The target was N-acetyl-alpha-D-glucosaminyl L-malate deacetylase 1, a bacterial enzyme.

Target sequence: MKTGKNILIIAPHPDDEVLGCGGVMAKYAGNGNKVFVLIMTRGTPKLYGHERIENVRREAKAAQRIIGVEETRFLDFPAPELDTVSLAEMARAIEKILKELQINILFLPHNGDIHNDHKVVFNAAMVAARPINNYTVKEIYCFETLSETEWAHPFSNDVFIPNFFVDISDFFQTKIEAMKCFKSQLRDYPSSRSLEALEALSRFRGSTVGYHYAEAFMIIRIIE

Starting minibinder sequence: SSERSVRARKEAVELFDRLVDKLEELDTPAADYLIERLDNMNIKELMRFFREHPEYRAWVEAQ

A model of the two together, with the target as the first chain:
């Protein structure tokens, strides 16, 4: 199990990091690592209202504290309009954070996710994490996000095909307690944004590798 | 990673939320400054803050 690492989860929107990585973040934070979260966007006030925007950021910080996140960084790129922002501008902002925090391990949203902000974040982060100069990122993974990944287009390049599984059986309750902080984002079953759907996914992924609960990822690149 | 550890972190988060609510009601520059400092604390720092400043727990629990 990983120890002594600086680990960053990049989330396009608040809650993406807990949906995809809540268990692995708790597990790694409890094993001598520093876990960081970068939230790329701020909701557009025209679409969401100022109180709702501040509330979801407060919900995210509460969840991340339960998980044991070391520090959260917020950028203010416009959600859901990341396609209007220069990829180079986003990549530079991410690169600055990778260097400041000396990140070793990076978790990204899946490139095939139906929400365009997830695609844009993946691409910008891959530019930022190029293995040039005095780079520190040696491992890059993609996480799945309920209500985004399972609705991806049925094309081979968009399909989430996991090949890295983290046993979160001892951390599943922590993930659930963290998700409960997002009162504004949770929906009732049979929504894919329900606690029941999240548990079903974690049980399914665990059962495919002989664990009670797991989080699944795609390995993008490992350098050793 | 035990249930006790999760309960302790949840308690600290609950105390934080209640303290911020009380500080927002004061609506003073000093209260705003403290809210900003609290908001920048991770869970370990927050738990230490409440341990080192039992007066804030007492204030929150007084109503």
């Amino acid at each position: 199990m990983k120890t002594g690492k600086n680990i960053l989860i990049i989330a396009p929107h608040p809650d993406d990091e807990v949906l995809g990585c809540g268990g692995v973040m708790a597990k790694y934070a409890g094993n001598g690592n520093k876990v960081f979260v970068l939230i790329m966007t701020r909701g557009t006030p025209k679409l969401y209202g100022h109180e709702r925007i501040e509330n979801v950021r407060r919900e995210a910080k509460a969840a991340q504290r339960i998980i044991g996140v070391e520090e959260t960084r917020f950028l203010d790129f416009p959600a859901p309009e990341l396609d209007t922002v220069s990829l180079a501008e986003m990549a530079r902002a991410i690169e600055k954070i990778l260097k400041e925090l000396q990140i070793n391990i990076l978790f990204l949203p899946h490139n095939g996710d139906i929400h365009n902000d997830h695609k844009v974040v993946f691409n910008a982060a891959m530019v930022a994490a190029r293995p040039i100069n005095n780079y520190t990122v040696k491992e890059i993974y993609c996480f799945e996000t309920l209500s985004e990944t399972e609705w991806a287009h049925p094309f081979s390049n968009d399909v989430f095909i996991p090949n890295f599984f983290v046993d979160i059986s001892d951390f599943f309750q922590t993930k659930i307690e963290a998700m409960k902080c997002f009162k504004s984002q949770l929906r009732d079953y049979p929504s894919s944004r329900s606690l029941e759907a999240l548990e079903a996914l974690s049980r399914f992924r665990g059962s495919t590798v002989g664990y009670h609960y797991a989080e699944a990822f795609m390995i993008i690149r490992i350098i050793e | 990673s035990s249930e006790r550890s999760v309960r302790a972190r949840k308690e600290a988060v609950e105390l934080f939320d209640r303290l911020v609510d009380k500080l927002e009601e004061l609506d003073t520059p000093a209260a705003d400054y403290l809210i900003e400092r609290l908001d920048n604390m991770n869970i370990k720092e927050l738990m230490r803050f409440f341990r080192e400043h039992p007066e804030y727990r007492a204030w929150v629990e007084a109503q």

All structures and effects of mutation were inferred from computed predictions of the interface, not measured.

## Round 1: Val13Trp and Asp39Trp

With Val13Trp and Asp39Trp, the binder was predicted to underperform the starting design, which remained the current lead. Val13, in helix 1, had rested against the target's Ala62 and Arg65, while the backbone of Asp39, in helix 2, had hydrogen-bonded to target Lys61 and Arg65. The mutant could not be placed reliably, perhaps because one or both indole rings were too bulky.

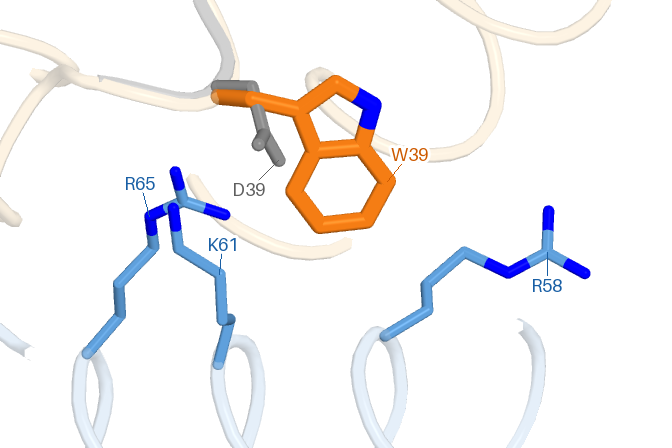
Asp39Trp laid onto the earlier pose, with the old side chain gray, the new one orange, and target Arg58, Lys61 and Arg65 blue. Only one of the repeated predictions is pictured each time, with dashes for its possible hydrogen bonds; only those that persist from model to model count as bonds in the text.

## Round 2: Arg9Leu and Asn42Lys

The Arg9Leu, Asn42Lys mutant was expected to bind less avidly than the current lead. Arg9 in helix 1 and Asn42 in a loop had hydrogen-bonded to the target backbone at Ile66 and Glu70, respectively. No dependable binding mode emerged. A leucine side chain cannot form such a bond, and lysine may have been a poor substitute for the shorter amide.

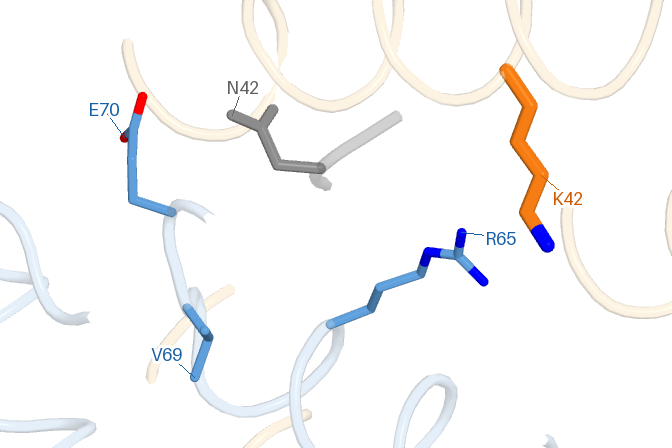
Asn42Lys laid onto the earlier pose, beside target Arg65, Val69 and Glu70.

## Round 3: Val6Tyr and Met41Tyr

Grafting Val6Tyr and Met41Tyr onto the current lead loosened its predicted grip. Val6 had lain against target Thr174, and the loop residue Met41 had bonded through its backbone to target Arg65. The mutant's position was uncertain, and a large ring may have fitted poorly at either site.

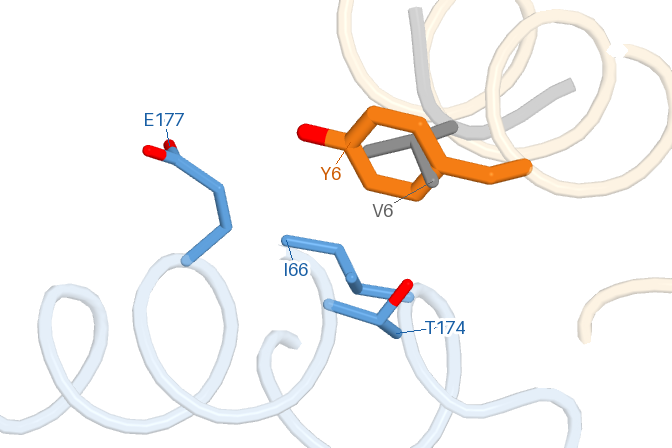
Val6Tyr with target Ile66, Thr174 and Glu177.

## Round 4: Arg9Met and Leu38Glu

Assessed together, Arg9Met and Leu38Glu fell short of the current lead in prediction. Methionine kept much of arginine's length but could not donate its hydrogen bond to the backbone of target Ile66. Leu38 had engaged target Arg65 through its own main chain, so any harm from glutamate may have been indirect, through the packing of helix 2. The new contacts were unresolved.

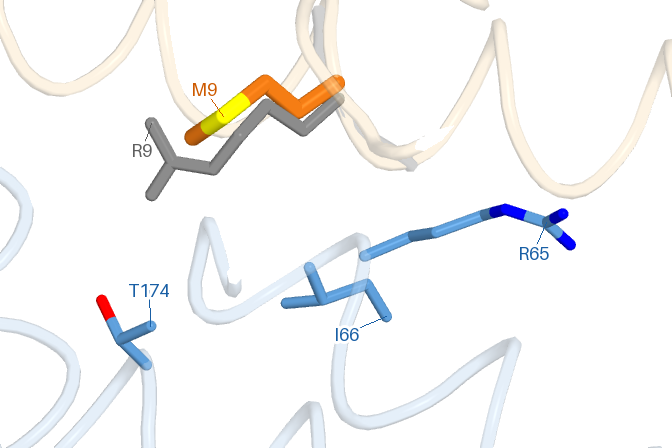
Arg9Met laid onto the earlier pose, near target Arg65, Ile66 and Thr174.

## Round 5: Lys10Gln and Ile43Lys

Weaker binding than the current lead's was predicted for the Lys10Gln, Ile43Lys mutant. Lys10 had touched target Ile66 and formed a salt bridge with target Glu177, which neutral glutamine could not reproduce. Ile43, in helix 3, had leaned on target Arg65, where lysine risked charge repulsion. No convincing complex was obtained to test either explanation.

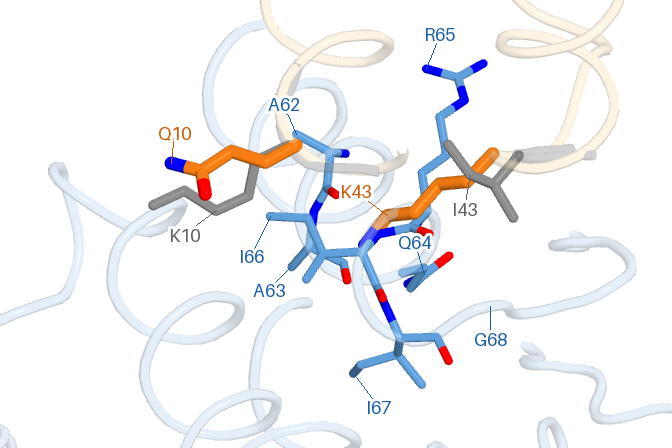
Ile43Lys and Lys10Gln laid onto the earlier pose, along target Ala62 to Gly68.

## Round 6: Ser2Asn and Ser5Arg

Adding Ser2Asn and Ser5Arg improved the modelled grip, and this design became the current lead. Neither serine had made steady contact. Asn2 now lay against target Phe171 and hydrogen-bonded to target Thr174 and the backbone of target Asp170, whereas Arg5 only grazed target Gly30. The binder's Arg9 also gained a bond to the backbone of target Ile67. Asparagine's longer polar reach was a plausible cause, although the mutations were not tested apart.

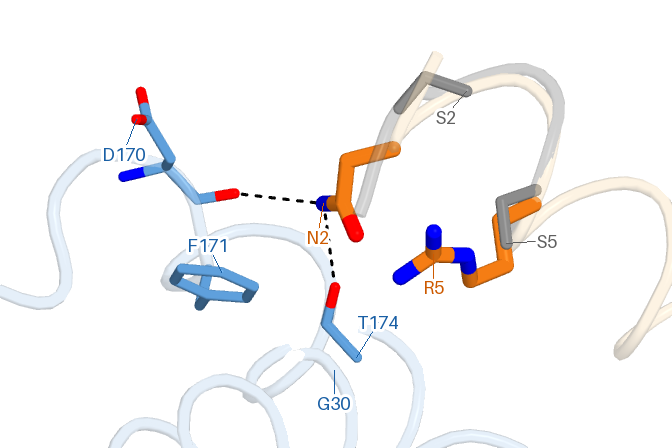
Ser2Asn and Ser5Arg with target Gly30, Asp170, Phe171 and Thr174.

## Round 7: Val6Asn and Asp39Val

With Val6Asn and Asp39Val, the binder was predicted to perform far below the current lead. A polar amide replaced the hydrocarbon that had met target Thr174 and Glu177. Valine, branched close to the main chain, may have disturbed the backbone bonds from position 39 to target Lys61 and Arg65. The mutant found no well-defined position.

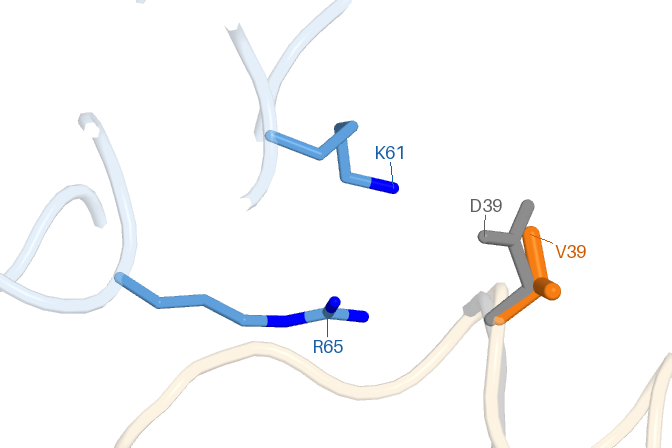
Asp39Val laid onto the earlier pose, beside target Lys61 and Arg65.

## Round 8: Ile43Val and Leu46Gln

The Ile43Val, Leu46Gln mutant was expected to bind much less avidly than the current lead. Ile43 had pressed against target Arg65, which Leu46 had only brushed. The new arrangement was uncertain, and those modest contacts did not explain so large a loss. Reduced hydrophobic packing around helix 3 was one possibility.

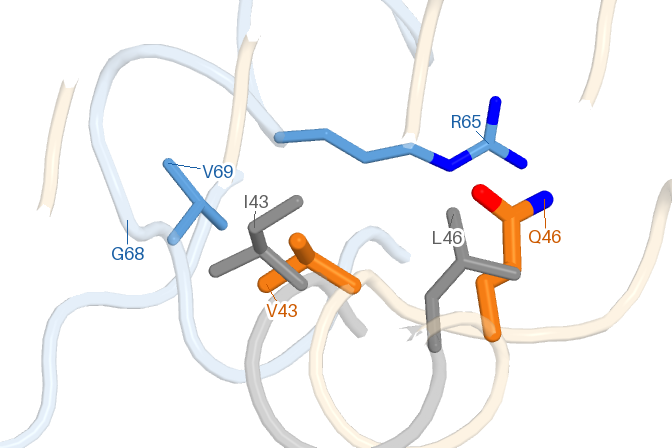
Ile43Val and Leu46Gln with target Arg65, Gly68 and Val69.

## Round 9: Phe16Tyr and Ile43Arg

Grafting Phe16Tyr and Ile43Arg onto the current lead greatly loosened its computed grip. Both original side chains had offered nonpolar surface to target Arg65. The mutations introduced a hydroxyl and a like charge near that arginine, either of which might explain why no reliable complex emerged.

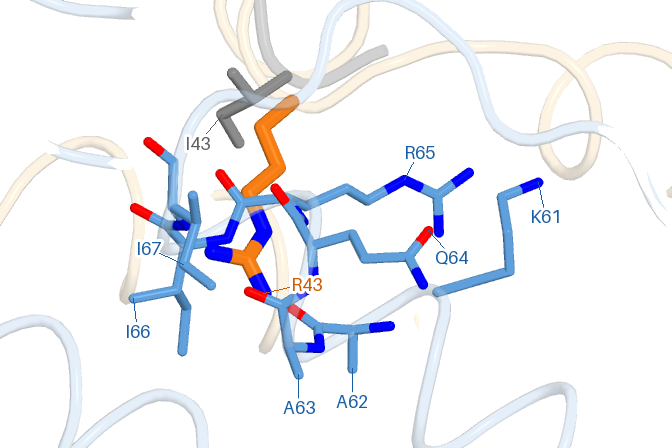
Ile43Arg laid onto the earlier pose, along target Lys61 to Ile67.

## Round 10: Arg9Tyr and Leu46Phe

Assessed as a pair, Arg9Tyr and Leu46Phe fell far behind the current lead in prediction. Arg9 had bonded to the target backbone at Ile66 and Ile67, a geometry that a rigid phenol probably could not match. Phenylalanine added bulk where Leu46 had skimmed target Arg65. Neither ring's contacts could be established.

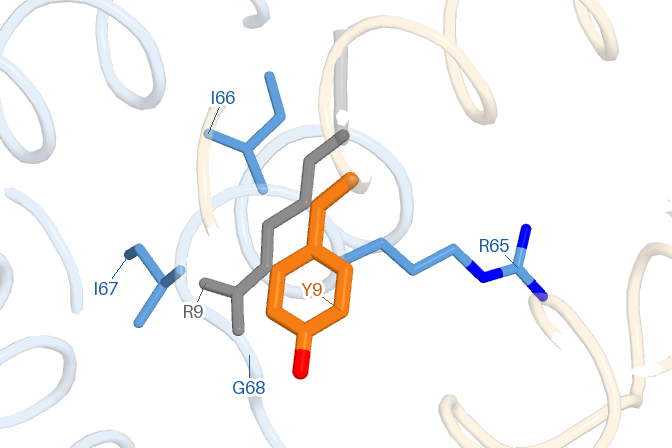
Arg9Tyr with target Arg65, Ile66, Ile67 and Gly68.

## Round 11: Arg9Ala and Ile43Val

The Arg9Ala, Ile43Val mutant was predicted to bind far more weakly than the current lead. Ala9 lost the bonds to the target backbone and scarcely reached target Arg65 and Ile66, while Val43 preserved the contact with Arg65. The binder's Arg5 gained a bond to the backbone of target Ile67, and its Leu46 settled against Arg65, but these gains did not compensate. The contacts suggested position 9 as the likelier source of the loss.

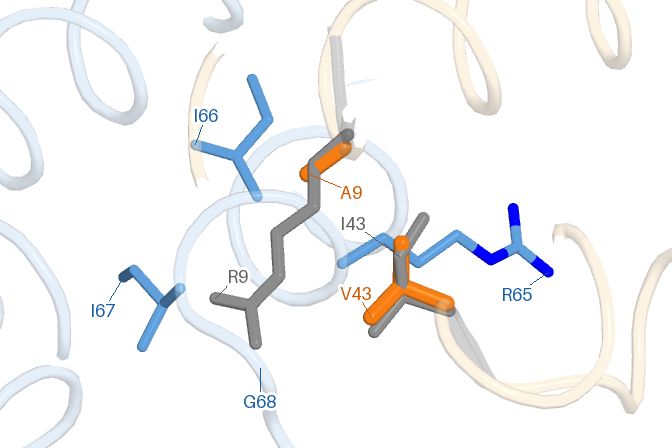
Arg9Ala and Ile43Val with target Arg65 to Gly68.

## Round 12: Arg9Tyr and Met41Tyr

Introducing Arg9Tyr with Met41Tyr sharply weakened the current lead's predicted hold. The guanidinium that had bonded to the backbone of target Ile66 and Ile67 was again removed, and a ring entered the loop whose main chain had held target Arg65. With the binding mode unresolved, their contributions could not be separated.

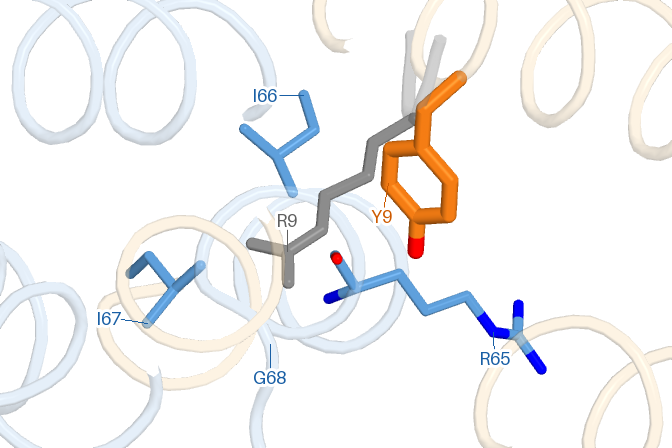
Arg9Tyr laid onto the earlier pose, beside target Arg65 to Gly68.

## Round 13: Arg5Trp and Leu38Gly

With Arg5Trp and Leu38Gly, the binder was computed to underperform the current lead by a wide margin. Arg5 had made only glancing contact with target Gly30, while the backbone of Leu38 had bonded to target Arg65. Glycine retains those backbone atoms but tends to destabilize helices, which may be why the mutant could not be placed securely.

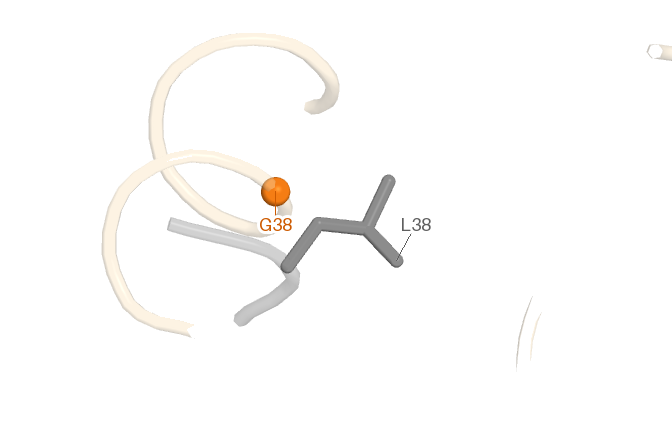
Leu38Gly, with no target residue close enough to be drawn.

## Round 14: Leu38Glu and Asn42Arg

Much weaker binding than the current lead's was expected of the Leu38Glu, Asn42Arg mutant. Leu38 had bonded through its main chain to target Arg65, and Asn42 to the main chain of target Glu70. Although arginine complements glutamate in charge, the original bond had not involved that charge. The altered complex was too uncertain to reveal any replacement contact.

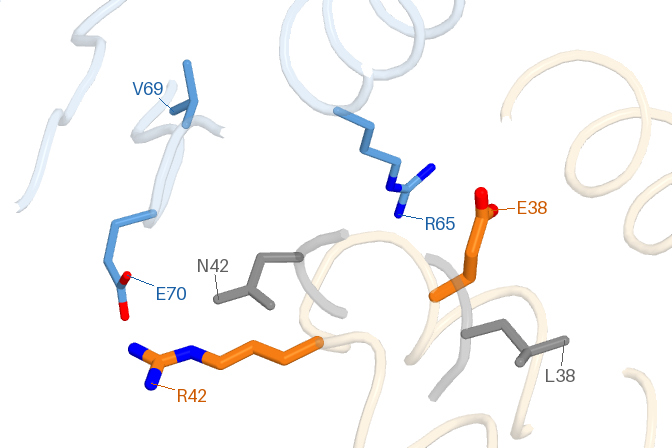
Asn42Arg and Leu38Glu laid onto the earlier pose, near target Arg65, Val69 and Glu70.

## Round 15: Val6Leu and Lys10Ile

Grafting Val6Leu and Lys10Ile onto the current lead tightened its predicted grip, and both were carried forward. Leu6 kept valine's contacts with target Thr174 and Glu177 and extended to target Gln173. Ile10 still lay against target Ile66 and Glu177, but the salt bridge was gone, as was the bond from binder Asn2 to Thr174. Better nonpolar packing apparently outweighed these polar links, whose value is often limited by competition from water.

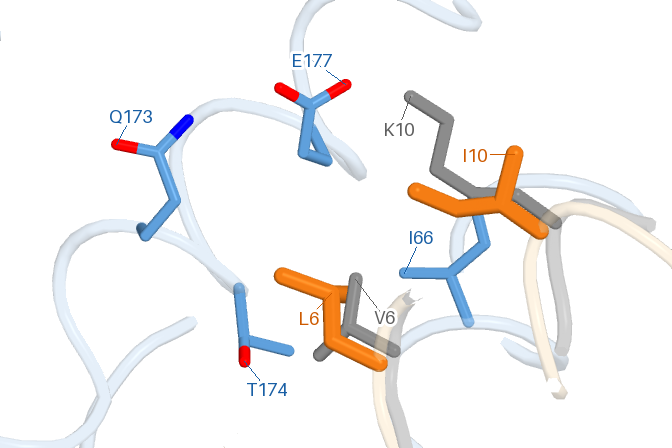
Val6Leu and Lys10Ile with target Ile66, Gln173, Thr174 and Glu177.

## Round 16: Leu6Lys and Arg9Tyr

Assessed together, Leu6Lys and Arg9Tyr were predicted to trail the current lead badly. Lysine put a flexible, charged chain where leucine had fitted against target Gln173, Thr174 and Glu177, and tyrosine displaced the arginine bonded to the target backbone. Any attraction to Glu177 was insufficient to yield a well-defined complex.

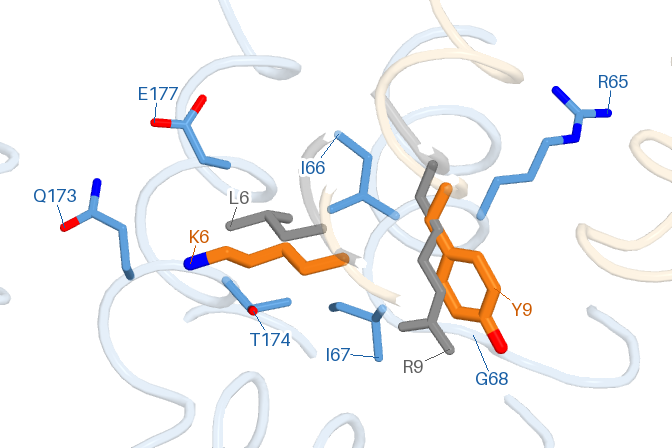
Arg9Tyr and Leu6Lys with target Arg65 to Gly68, Gln173, Thr174 and Glu177.

## Round 17: Arg9Asn and Ile43Val

The Arg9Asn, Ile43Val mutant was expected to bind more avidly than the current lead, and replaced it. Asn9 gave up the bond to target Ile67 but still touched target Ile66 and hydrogen-bonded to its backbone. Val43 stayed against target Arg65, now joined by the binder's Leu46. The contrast with alanine in round 11 suggested that the bond to Ile66 mattered more than arginine's length or charge, although positions 6 and 10 had also changed since then.

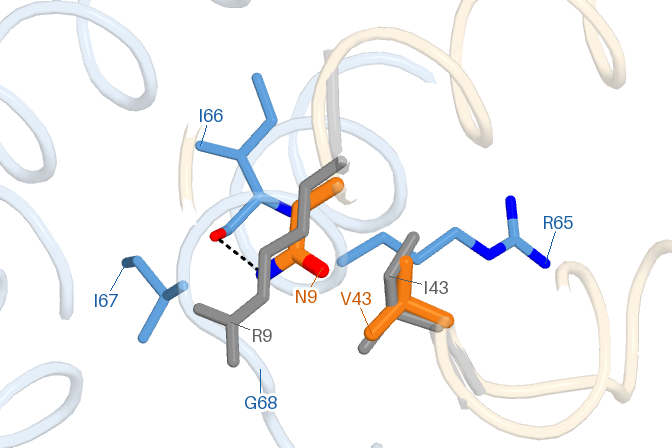
Arg9Asn and Ile43Val with target Arg65 to Gly68.

## Round 18: Leu6His and Phe16Gln

Adding Leu6His and Phe16Gln greatly loosened the modelled grip, so the current lead stood. His6 hydrogen-bonded to target Thr174 and touched target Glu177 but no longer reached target Gln173. Gln16 traded aromatic packing against target Arg65 for a hydrogen bond, and binder Leu46 lost its packing there too. Binder Arg5 and Asp39 settled against target Gly30 and Lys61, respectively. The new contacts apparently did not repay the lost nonpolar surface.

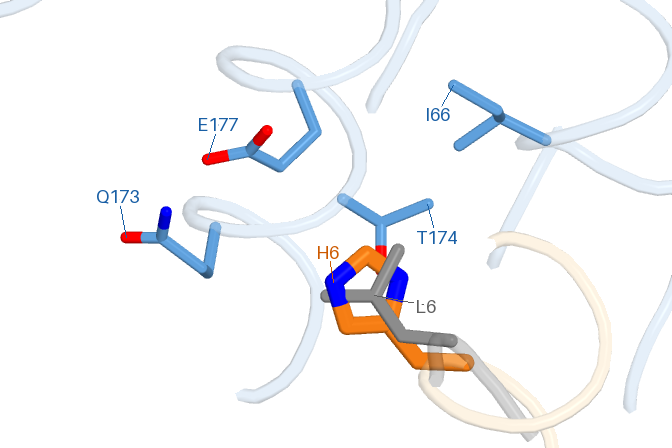
Leu6His with target Ile66, Gln173, Thr174 and Glu177.

## The resulting design

The best design came from round 17 and was predicted to bind far better than the start. It carried Ser2Asn, Ser5Arg, Val6Leu, Arg9Asn, Lys10Ile and Ile43Val.

Final sequence: SNERRLRANIEAVELFDRLVDKLEELDTPAADYLIERLDNMNVKELMRFFREHPEYRAWVEAQ

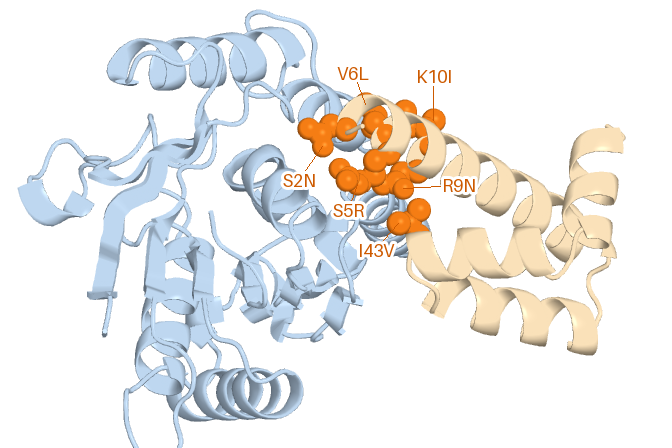
The whole final complex, with the target pale blue, the binder pale orange and side chains that differ from the start as orange spheres.

## What the predictions favored

The predictions favored a binder that surrounded target Arg65, with nonpolar side chains from Val13, Phe16, Val43 and Leu46 and backbone hydrogen bonds from Leu38, Asp39 and Met41. Alongside, the acidic Asp39 formed a salt bridge with target Lys61, and the amide of Asn42 bonded to the backbone of target Glu70.

Along helix 1, they favored asparagine at position 2 against target Phe171, and medium-sized aliphatic residues at positions 6 and 10 across target Ile66, Gln173, Thr174 and Glu177. Position 9 appeared to need a well-placed hydrogen-bond donor for the backbone of Ile66, supplied by asparagine or arginine.

They disfavored designs with nonpolar residues or tyrosine at binder position 9, polar or aromatic residues at 6, more polar residues at 16, positive charge at 42 or 43, replacements for Leu38, or added aromatic bulk around target Arg65. Because every mutation was tested with a partner, these preferences remained inferences about the individual positions.